Biochemist: A methionine sits on a helix of our target, a GntR-family transcriptional regulator from Fusobacteriaceae, with phenylalanines and acidic side chains nearby. Both chains are numbered sequentially, the nanobody included.

Target: MIIQKNKPMRERVYEILKKMIIDGEISPEEKIVETEYAEKFQISRTPLREAIRMLELEGYVEAHSRGGVIVKNCTKEDVEEIYKIRIALEGIILEEVIKKSSQSDIKKLEKIIKETKEIMVENKNNGDIFKLFSKFNNTLYSIAKMSRVEDLIKNMNLYLKRFRKMAVEDFERKKQASDDHVELVNAIKEKDINKALEINKIHLERSKNFIISEI

Starting nanobody: QVQLQESGGGLVMTGGSLRLSCAVSGRISSISAIAWFRQAPGKEREFVSGMKWMVGRTYSADSVKDRFTISRDKTKNTVYLQMNSLKPEDTAVYYCAALRRGGGKDDEAAEDYNYWGQGTQVTVSS

This is the structural model for those sequences.
Amino acid sequence: MIIQKNKPMRERVYEILKKMIIDGEISPEEKIVETEYAEKFQISRTPLREAIRMLELEGYVEAHSRGGVIVKNCTKEDVEEIYKIRIALEGIILEEVIKKSSQSDIKKLEKIIKETKEIMVENKNNGDIFKLFSKFNNTLYSIAKMSRVEDLIKNMNLYLKRFRKMAVEDFERKKQASDDHVELVNAIKEKDINKALEINKIHLERSKNFIISEI
Amino acid sequence: QVQLQESGGGLVMTGGSLRLSCAVSGRISSISAIAWFRQAPGKEREFVSGMKWMVGRTYSADSVKDRFTISRDKTKNTVYLQMNSLKPEDTAVYYCAALRRGGGKDDEAAEDYNYWGQGTQVTVSS
């Protein structure tokens, strides 16, 4: 017996609004007017309020002094904190990768890097390169088999996704990121956890500094 | 490449208002910030008001922050400078400029900006 349920209206509205915020269709500090969005989506205010409450709990919107909510601006302090958390959680991933990886896993990581470098051209292939960087990370998570840690990392990555996609549009940044992946795989092959952690920390600090410069 | 074209300059009386426009075209995805600078005769180009492109956060020179407002229309890729309560010392050529991602580090320094428009004259008379 298969039990499938349609998503509740509040979850559908939540996903749409979240995507609009992440993609920039609703800008930071822009007010979400309930009556306008209820009319636009042709829904009642109840599922819309529930979706907005879910967004508020996750930090995408905040209360406005004159009522309603506004899209929360990503502060430099938020980015600093998020990246401290990422360094710690990705450190856990790397410890498990070094412990668990096979030669086949290493070859898979190396193949992804090779594919990335083969299409790396200034002002071209940025979407495909972002997908390959994501595939590299997902391969690490698959090797580590730390599902709760993976879920936490992925949730934070959604919050920063727009900025991270922009980073690959700069040739020197995408080249450096690919070079970091080479050095990381070498450290994994050597089972050198301290080197892997340091490479990843420096890589994440470069990502953080880019995002802070765009805020 | 990014191209910038200013418009909306002109002559206005003290206390009046003007709205400058900057049409942005080309590789807009490469822009970190758009800002207005101005240059009065015999003076260096100075920062007026800017916007971080990704998040829309605005920042302005102290001398104009209560009178000038920067904004944008995302659908037209146009940046505006609303100038209110104009004074004779606001007389200058106003330039729209774009800061490239991964370029300069000072979003108020003219020398760090990579792309410039031709400028539009604003003259404030008594």
């Amino acid at each position: 017996m298969i039990i499938q349920k349609n998503k509740p209206m509040r979850e559908r509205v939540y996903e749409i609004l979240k995507k609009m915020i992440i993609d920039g269709e609703i800008s930071p500090e822009e007010k979400i007017v309930e009556t306008e969005y209820a009319e636009k989506f042709q829904i009642s205010r109840t599922p819309l309020r529930e979706a907005i409450r879910m967004l508020e709990l996750e930090g995408y919107v905040e209360a406005h002094s004159r009522g309603g909510v506004i899209v929360k601006n990503c502060t430099k302090e938020d980015v600093e904190e998020i990246y401290k958390i990422r360094i710690a959680l990705e450190g856990i991933i790397l410890e498990e990768v070094i412990k668990k990886s096979s030669q086949s896993d290493i070859k898979k990581l190396e193949k992804i890097i090779k594919e990335t470098k083969e299409i790396m051209v200034e002002n071209k292939n940025n979407g495909d390169i972002f997908k390959l960087f994501s595939k590299f990370n997902n391969t690490l998570y698959s090797i580590a088999k730390m599902s709760r840690v993976e879920d936490l990392i992925k949730n934070m990555n959604l919050y920063l996704k727009r900025f991270r996609k922009m980073a690959v549009e700069d040739f020197e940044r995408k080249k450096q990121a690919s070079d970091d992946h080479v050095e990381l795989v070498n450290a994994i092959k050597e089972k050198d956890i301290n080197k892997a952690l340091e490479i990843n920390k420096i890589h994440l600090e470069r990502s953080k500094n880019f995002i802070i410069s765009e805020i | 490449q990014v191209q910038l074209q200013e418009s909306g300059g002109g002559l206005v009386m003290t206390g009046g208002s003007l709205r400058l426009s900057c049409a942005v075209s080309g590789r807009i995805s490469s822009i970190s910030a758009i800002a207005w600078f101005r240059q009065a005769p015999g003076k260096e180009r100075e920062f007026v008001s800017g916007m971080k492109w990704m998040v829309g956060r605005t920042y302005s020179a102290d001398s104009v922050k209560d009178r000038f407002t920067i904004s944008r229309d995302k659908t037209k890729n146009t940046v505006y400078l609303q100038m209110n309560s104009l004074k004779p010392e606001d007389t200058a050529v106003y330039y729209c400029a774009a800061l490239r991602r991964g370029g300069g580090k000072d979003d108020e320094a003219a020398e760090d900006y990579n792309y410039w428009g031709q400028g539009t004259q604003v003259t404030v008379s008594s």

Structural biologist: That is the target's Met166. Every structure and outcome we discuss is a model's prediction rather than a measurement.

Biochemist: Take R101I in CDR3, where the binder's Arg101 rests against the target's Met166, Phe210 and Glu214. Harmful or helpful?

Structural biologist: Helpful, the predictions say. Ile101 lies against Met166, Phe210 and Glu169, and a compact hydrocarbon probably suits that partly greasy patch. The binder's Arg27 and Lys52 also gain salt bridges to Glu169 and Glu214, respectively. This mutant becomes the incumbent, the design to beat and build on.

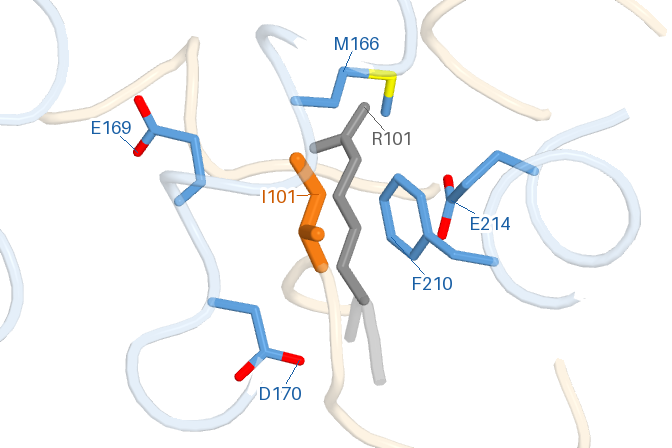
R101I by the target's Met166, Glu169 and Phe210, with the old side chain gray, the new one orange and target residues blue. Only one of the repeated predictions is pictured each time, with dashes for its possible hydrogen bonds; the text counts only contacts that most of the models share.

Biochemist: Is binding impaired by S30I with G104E? In CDR1, Ser30 grazes the target's Glu169, while CDR3's Gly104 has no lasting contact.

Structural biologist: Not at all; predicted binding is enhanced, and both edits stay. Ile30 still only grazes Glu169, and Glu104 finds no steady partner. The binder's Ser29 now leans on Glu169, but Lys52 loses its salt bridge, so the contacts offer no clear explanation.

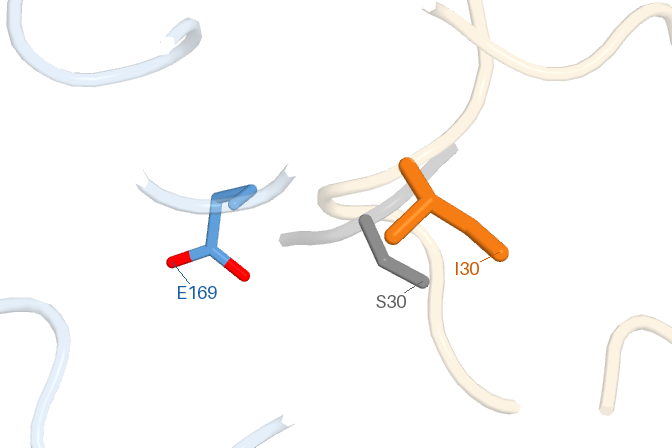
S30I beside the target's Glu169.

Biochemist: Would V55T, G56F, A109P and A110P disrupt binding? Of the old residues, only CDR2's Val55 engages the target, at Asn73, Phe163 and Ile215.

Structural biologist: No, they enhance modelled binding, and all carry forward. Thr55 retains a backbone hydrogen bond to Asn73 and packs against Phe163 and Ile215. Phe56 covers the target's Ser27 and Pro28, while the prolines make no steady contact. The added aromatic surface may help, as might a stiffer CDR3, but I can't separate them.

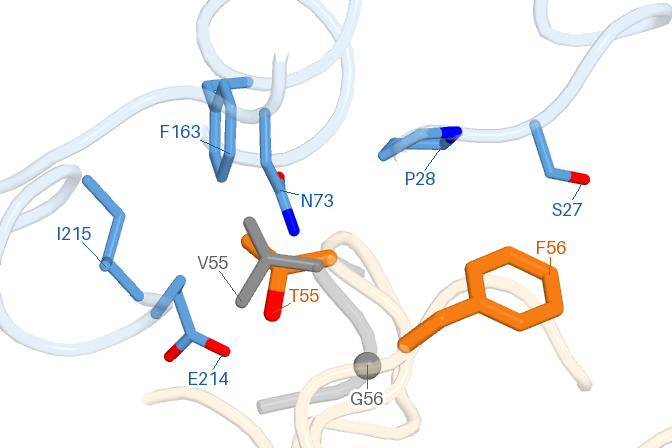
V55T and G56F near the target's Ser27, Pro28, Asn73, Phe163 and Ile215.

Biochemist: Describe the change in predicted affinity from M54V, Y59R and N114D. Only CDR2's Met54 holds the target, touching Arg162, Phe163 and Met166.

Structural biologist: Predicted affinity falls, so the incumbent stands. Val54 reaches Phe163 and Met166 but loses the packing and backbone hydrogen bond with Arg162. Valine may be too short, though the other edits could be responsible despite making no steady contact.

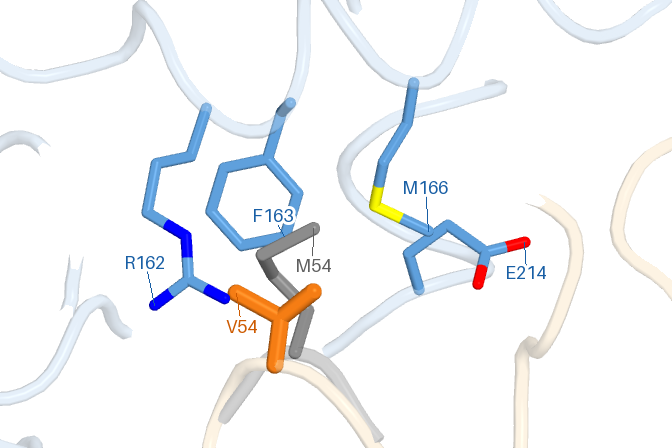
M54V near the target's Arg162, Phe163 and Met166.

Biochemist: Is M54I with I101R harmful or helpful? Met54 has those same partners, and Ile101 now touches the target's Met166, Glu169 and Asp170.

Structural biologist: Very harmful, apparently: the prediction can't place this mutant with confidence. It alters both hydrophobic residues on Met166, which may be why, but neither edit can be blamed individually.

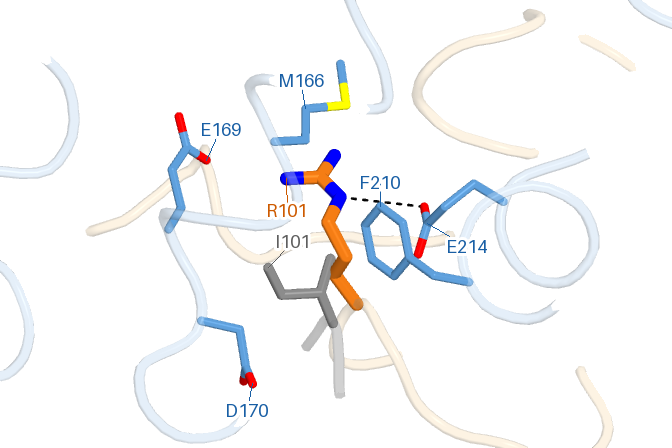
I101R near the target's Met166, Glu169, Asp170 and Phe210.

Biochemist: Is binding impaired by N114D alone? CDR3's Asn114 has no stable contact with the target.

Structural biologist: Yes, severely, in the prediction. Asp114 has none either, so contacts don't explain it. This also makes Val54 harder to blame for the earlier decline.

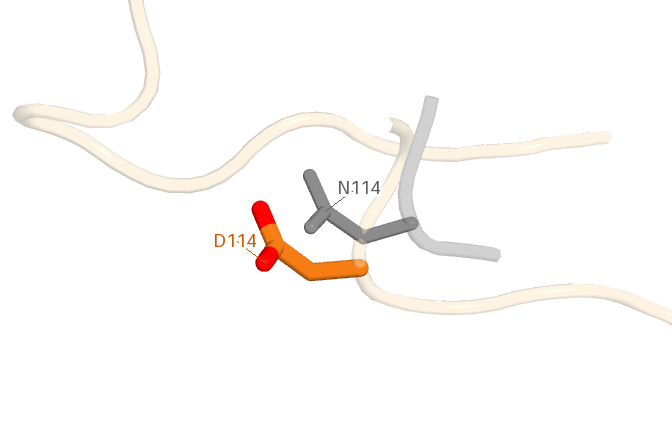
N114D, with no target residue close enough to draw.

Biochemist: Would S32Y, R57L, R100N and K105T disrupt binding? Ser32 hydrogen-bonds to the target's Glu214, and Arg57 to its Cys74 backbone. Arg100 and Lys105 form salt bridges with Asp170 and Glu214, respectively.

Structural biologist: Yes, predicted binding is badly disrupted, and no reliable arrangement emerges. Removing three positive charges opposite a largely acidic site is a plausible cause, as is crowding by tyrosine.

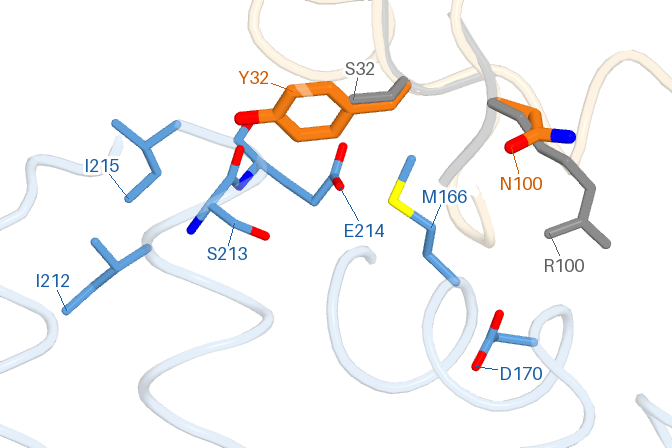
S32Y and R100N, overlaid on the earlier design's pose, near the target's Asp170 and Glu214.

Biochemist: What happens to predicted affinity with R57T, I101Q and G102H? Arg57 touches the target's Asn73 and Cys74, Ile101 sits by Met166, and Gly102 brushes Asp170.

Structural biologist: It falls steeply, leaving the pose uncertain. Polar glutamine may suit Met166 poorly, threonine lacks arginine's reach, and histidine could restrict the loop. Any of these might contribute.

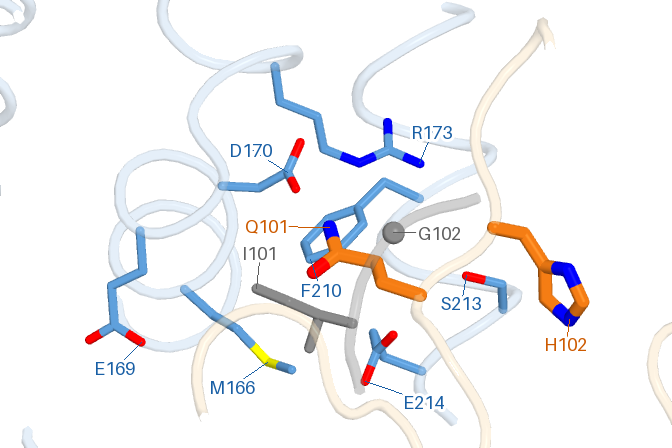
I101Q and G102H near the target's Met166, Glu169, Asp170 and Phe210.

Biochemist: Are S29T, I30L, S32G and R100P harmful or helpful? Ser29 hydrogen-bonds to the target's Glu169, which Ile30 skims; Ser32 bonds to Glu214, and Arg100 pairs with Asp170.

Structural biologist: Strongly harmful, by prediction, with no trustworthy complex to inspect. Glycine and proline can't supply those side-chain bonds to Glu214 and Asp170, and might reshape their loops too.

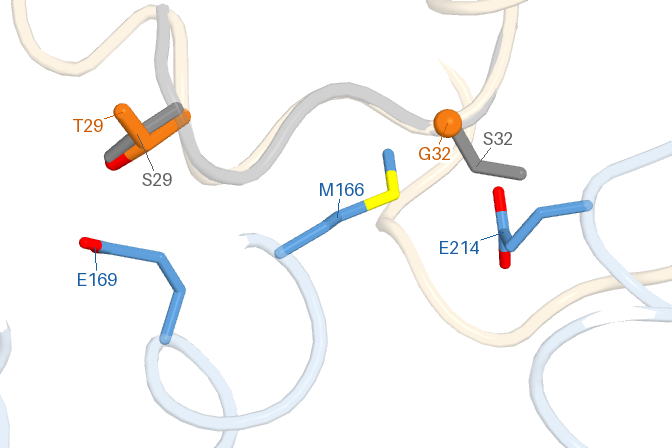
S29T and S32G, superimposed on the earlier design's pose, near the target's Glu169 and Glu214.

Biochemist: Is binding impaired by S29R with R100Y? Again, the old residues engage the target's Glu169 and Asp170.

Structural biologist: Yes, modelled binding is greatly impaired, and the placement is unresolved. Arginine complements Glu169 in charge but may be too bulky there, while tyrosine can't form the salt bridge to Asp170.

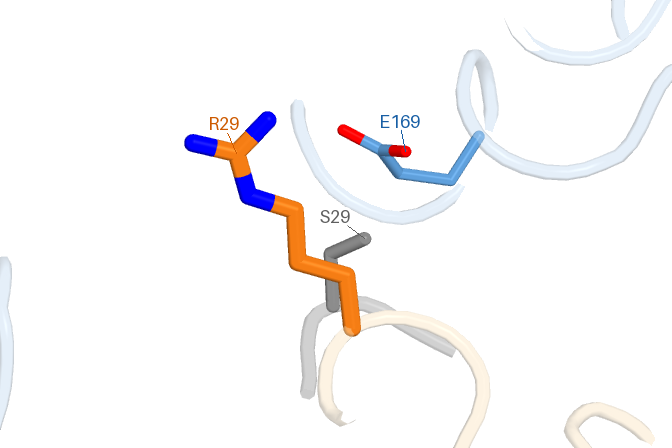
S29R beside the target's Glu169.

Biochemist: Would G103K, E108Y and N114D disrupt binding? None of these CDR3 positions touches the target consistently.

Structural biologist: No, they enhance predicted binding, giving a new incumbent. The new residues make no steady contacts either. However, the binder's Glu104 gains a salt bridge to Arg173, Ile101 packs against Glu214, and Thr55 hydrogen-bonds to the Ile215 backbone. Perhaps the loop settles differently. Since N114D alone fares badly, its effect seems to depend on its company.

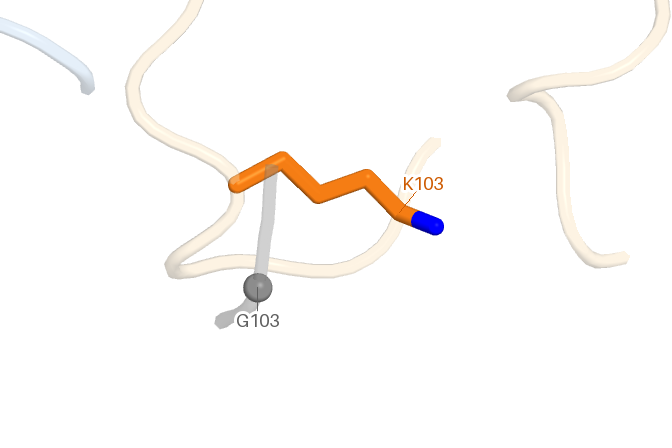
G103K, with no target residue near enough to show.

Biochemist: Describe the change in predicted affinity from I31A and I101P. Ile31 just brushes the target's Met166, whereas Ile101 spans Met166, Glu169, Asp170, Phe210 and Glu214.

Structural biologist: Predicted affinity drops sharply, and there is no dependable pose. I suspect proline distorts CDR3 and covers less of that patch, although shrinking Ile31 could matter too.

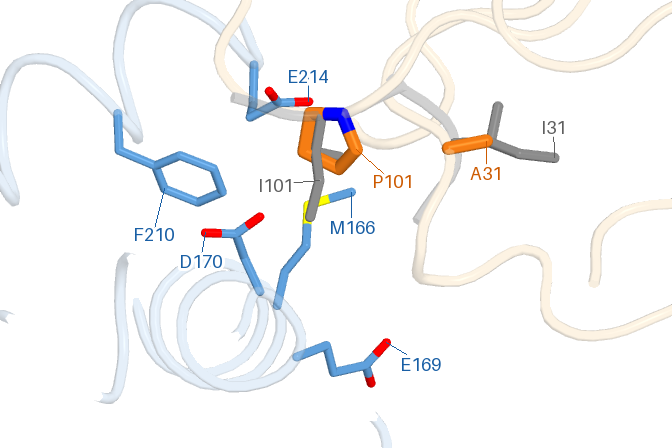
I101P and I31A near the target's Met166, Glu169 and Phe210.

Biochemist: Are R27V, S32V and R57Y harmful or helpful? The binder's Arg27 hydrogen-bonds to the target's Asn123 and pairs with Glu169. Ser32 bonds to Glu214, and Arg57 to the Cys74 backbone.

Structural biologist: Very harmful, it appears, as the prediction settles on no convincing complex. Valine side chains can't hydrogen-bond, and two positive charges disappear, so several polar anchors probably go together.

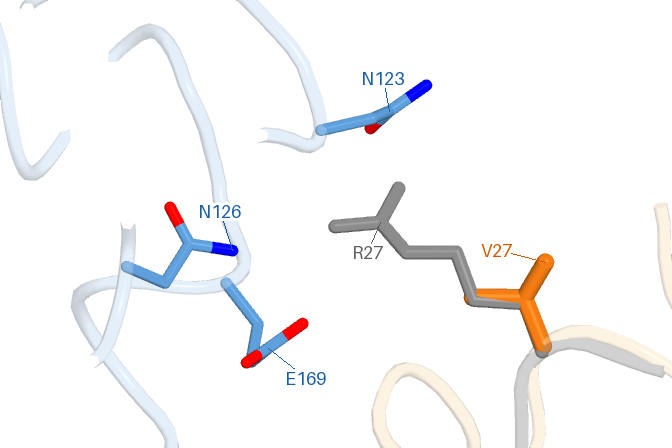
R27V, laid over the earlier design's pose, near the target's Asn123, Asn126 and Glu169.

Biochemist: Is binding impaired by S32H alone, given Ser32's hydrogen bond to the target's Glu214?

Structural biologist: Yes, heavily, in the model. His32 keeps that bond and adds packing. But the binder's Lys52 loses touch with Glu214 and shifts its hydrogen bond from the Ser213 backbone to that of Ile215, where Thr55 loses its own. The larger ring seems to unsettle its neighbours.

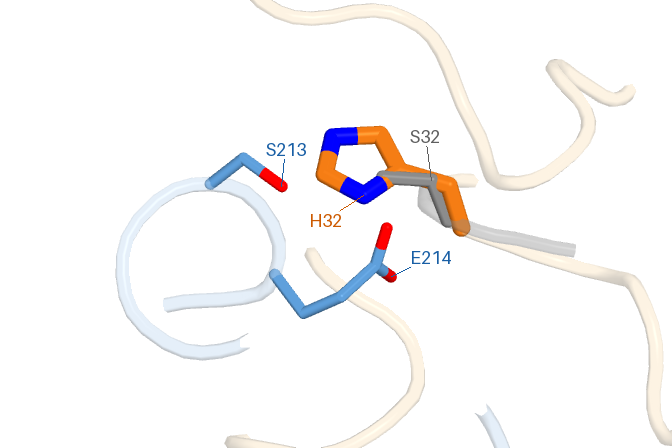
S32H beside the target's Ser213 and Glu214.

Biochemist: Would R57S disrupt binding? Arg57 hydrogen-bonds to the target's Cys74 backbone.

Structural biologist: Yes, predicted binding weakens. Ser57 merely grazes Asn73 and is presumably too short to reach Cys74. Thr55 also loses its bond to Ile215, and the binder's Lys74 its bond to the target's Ser27. The incumbent stays.

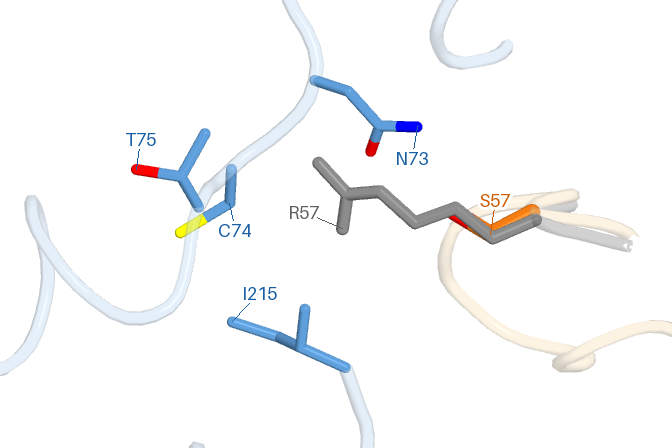
R57S near the target's Asn73, Cys74 and Ile215.

Biochemist: Which design comes out best overall?

Structural biologist: The one carrying R101I, S30I, G104E, V55T, G56F, A109P, A110P, G103K, E108Y and N114D. It is predicted to bind far better than the start, with a confidently modelled interface.

Its sequence is: QVQLQESGGGLVMTGGSLRLSCAVSGRISIISAIAWFRQAPGKEREFVSGMKWMTFRTYSADSVKDRFTISRDKTKNTVYLQMNSLKPEDTAVYYCAALRIGKEKDDYPPEDYDYWGQGTQVTVSS

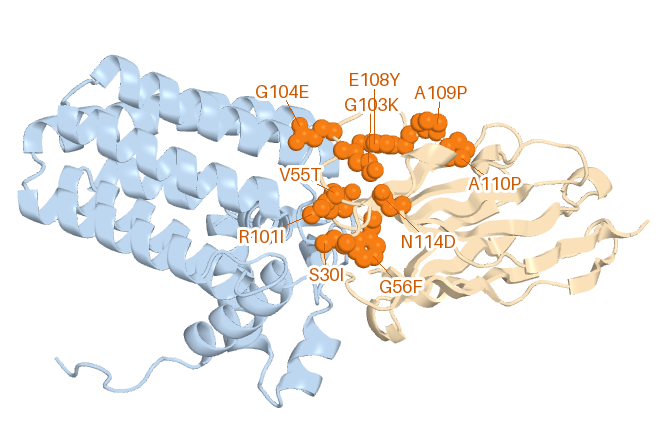
The whole final complex, with the target pale blue, the binder pale orange and side chains that differ from the start as orange spheres.

Biochemist: So what does this target want from a binder?

Structural biologist: The predictions favor hydrophobic cover for the target's Phe163, Met166 and Phe210, supplied by Met54 and Ile101, with Thr55 against Ile215 and aromatic Phe56 over Pro28.

Around that, they favor long, positive side chains: Arg27 at the target's Asn123 and Glu169, Lys52 at Ser213, Arg57 at Cys74, and framework Lys74 by Gly24, Glu25, Ser27 and Glu30. Small hydroxyls at binder positions 29 and 32 suit Glu169 and Glu214, and acidic Glu104 complements Arg173.

They disfavor histidine at 32 and serine at 57, each seen in isolation. Replacing Met54, Arg100 or Ile101 also looks risky, though that evidence comes from combined edits. Even CDR3 positions away from the target can shift the prediction, so they are best judged in combination.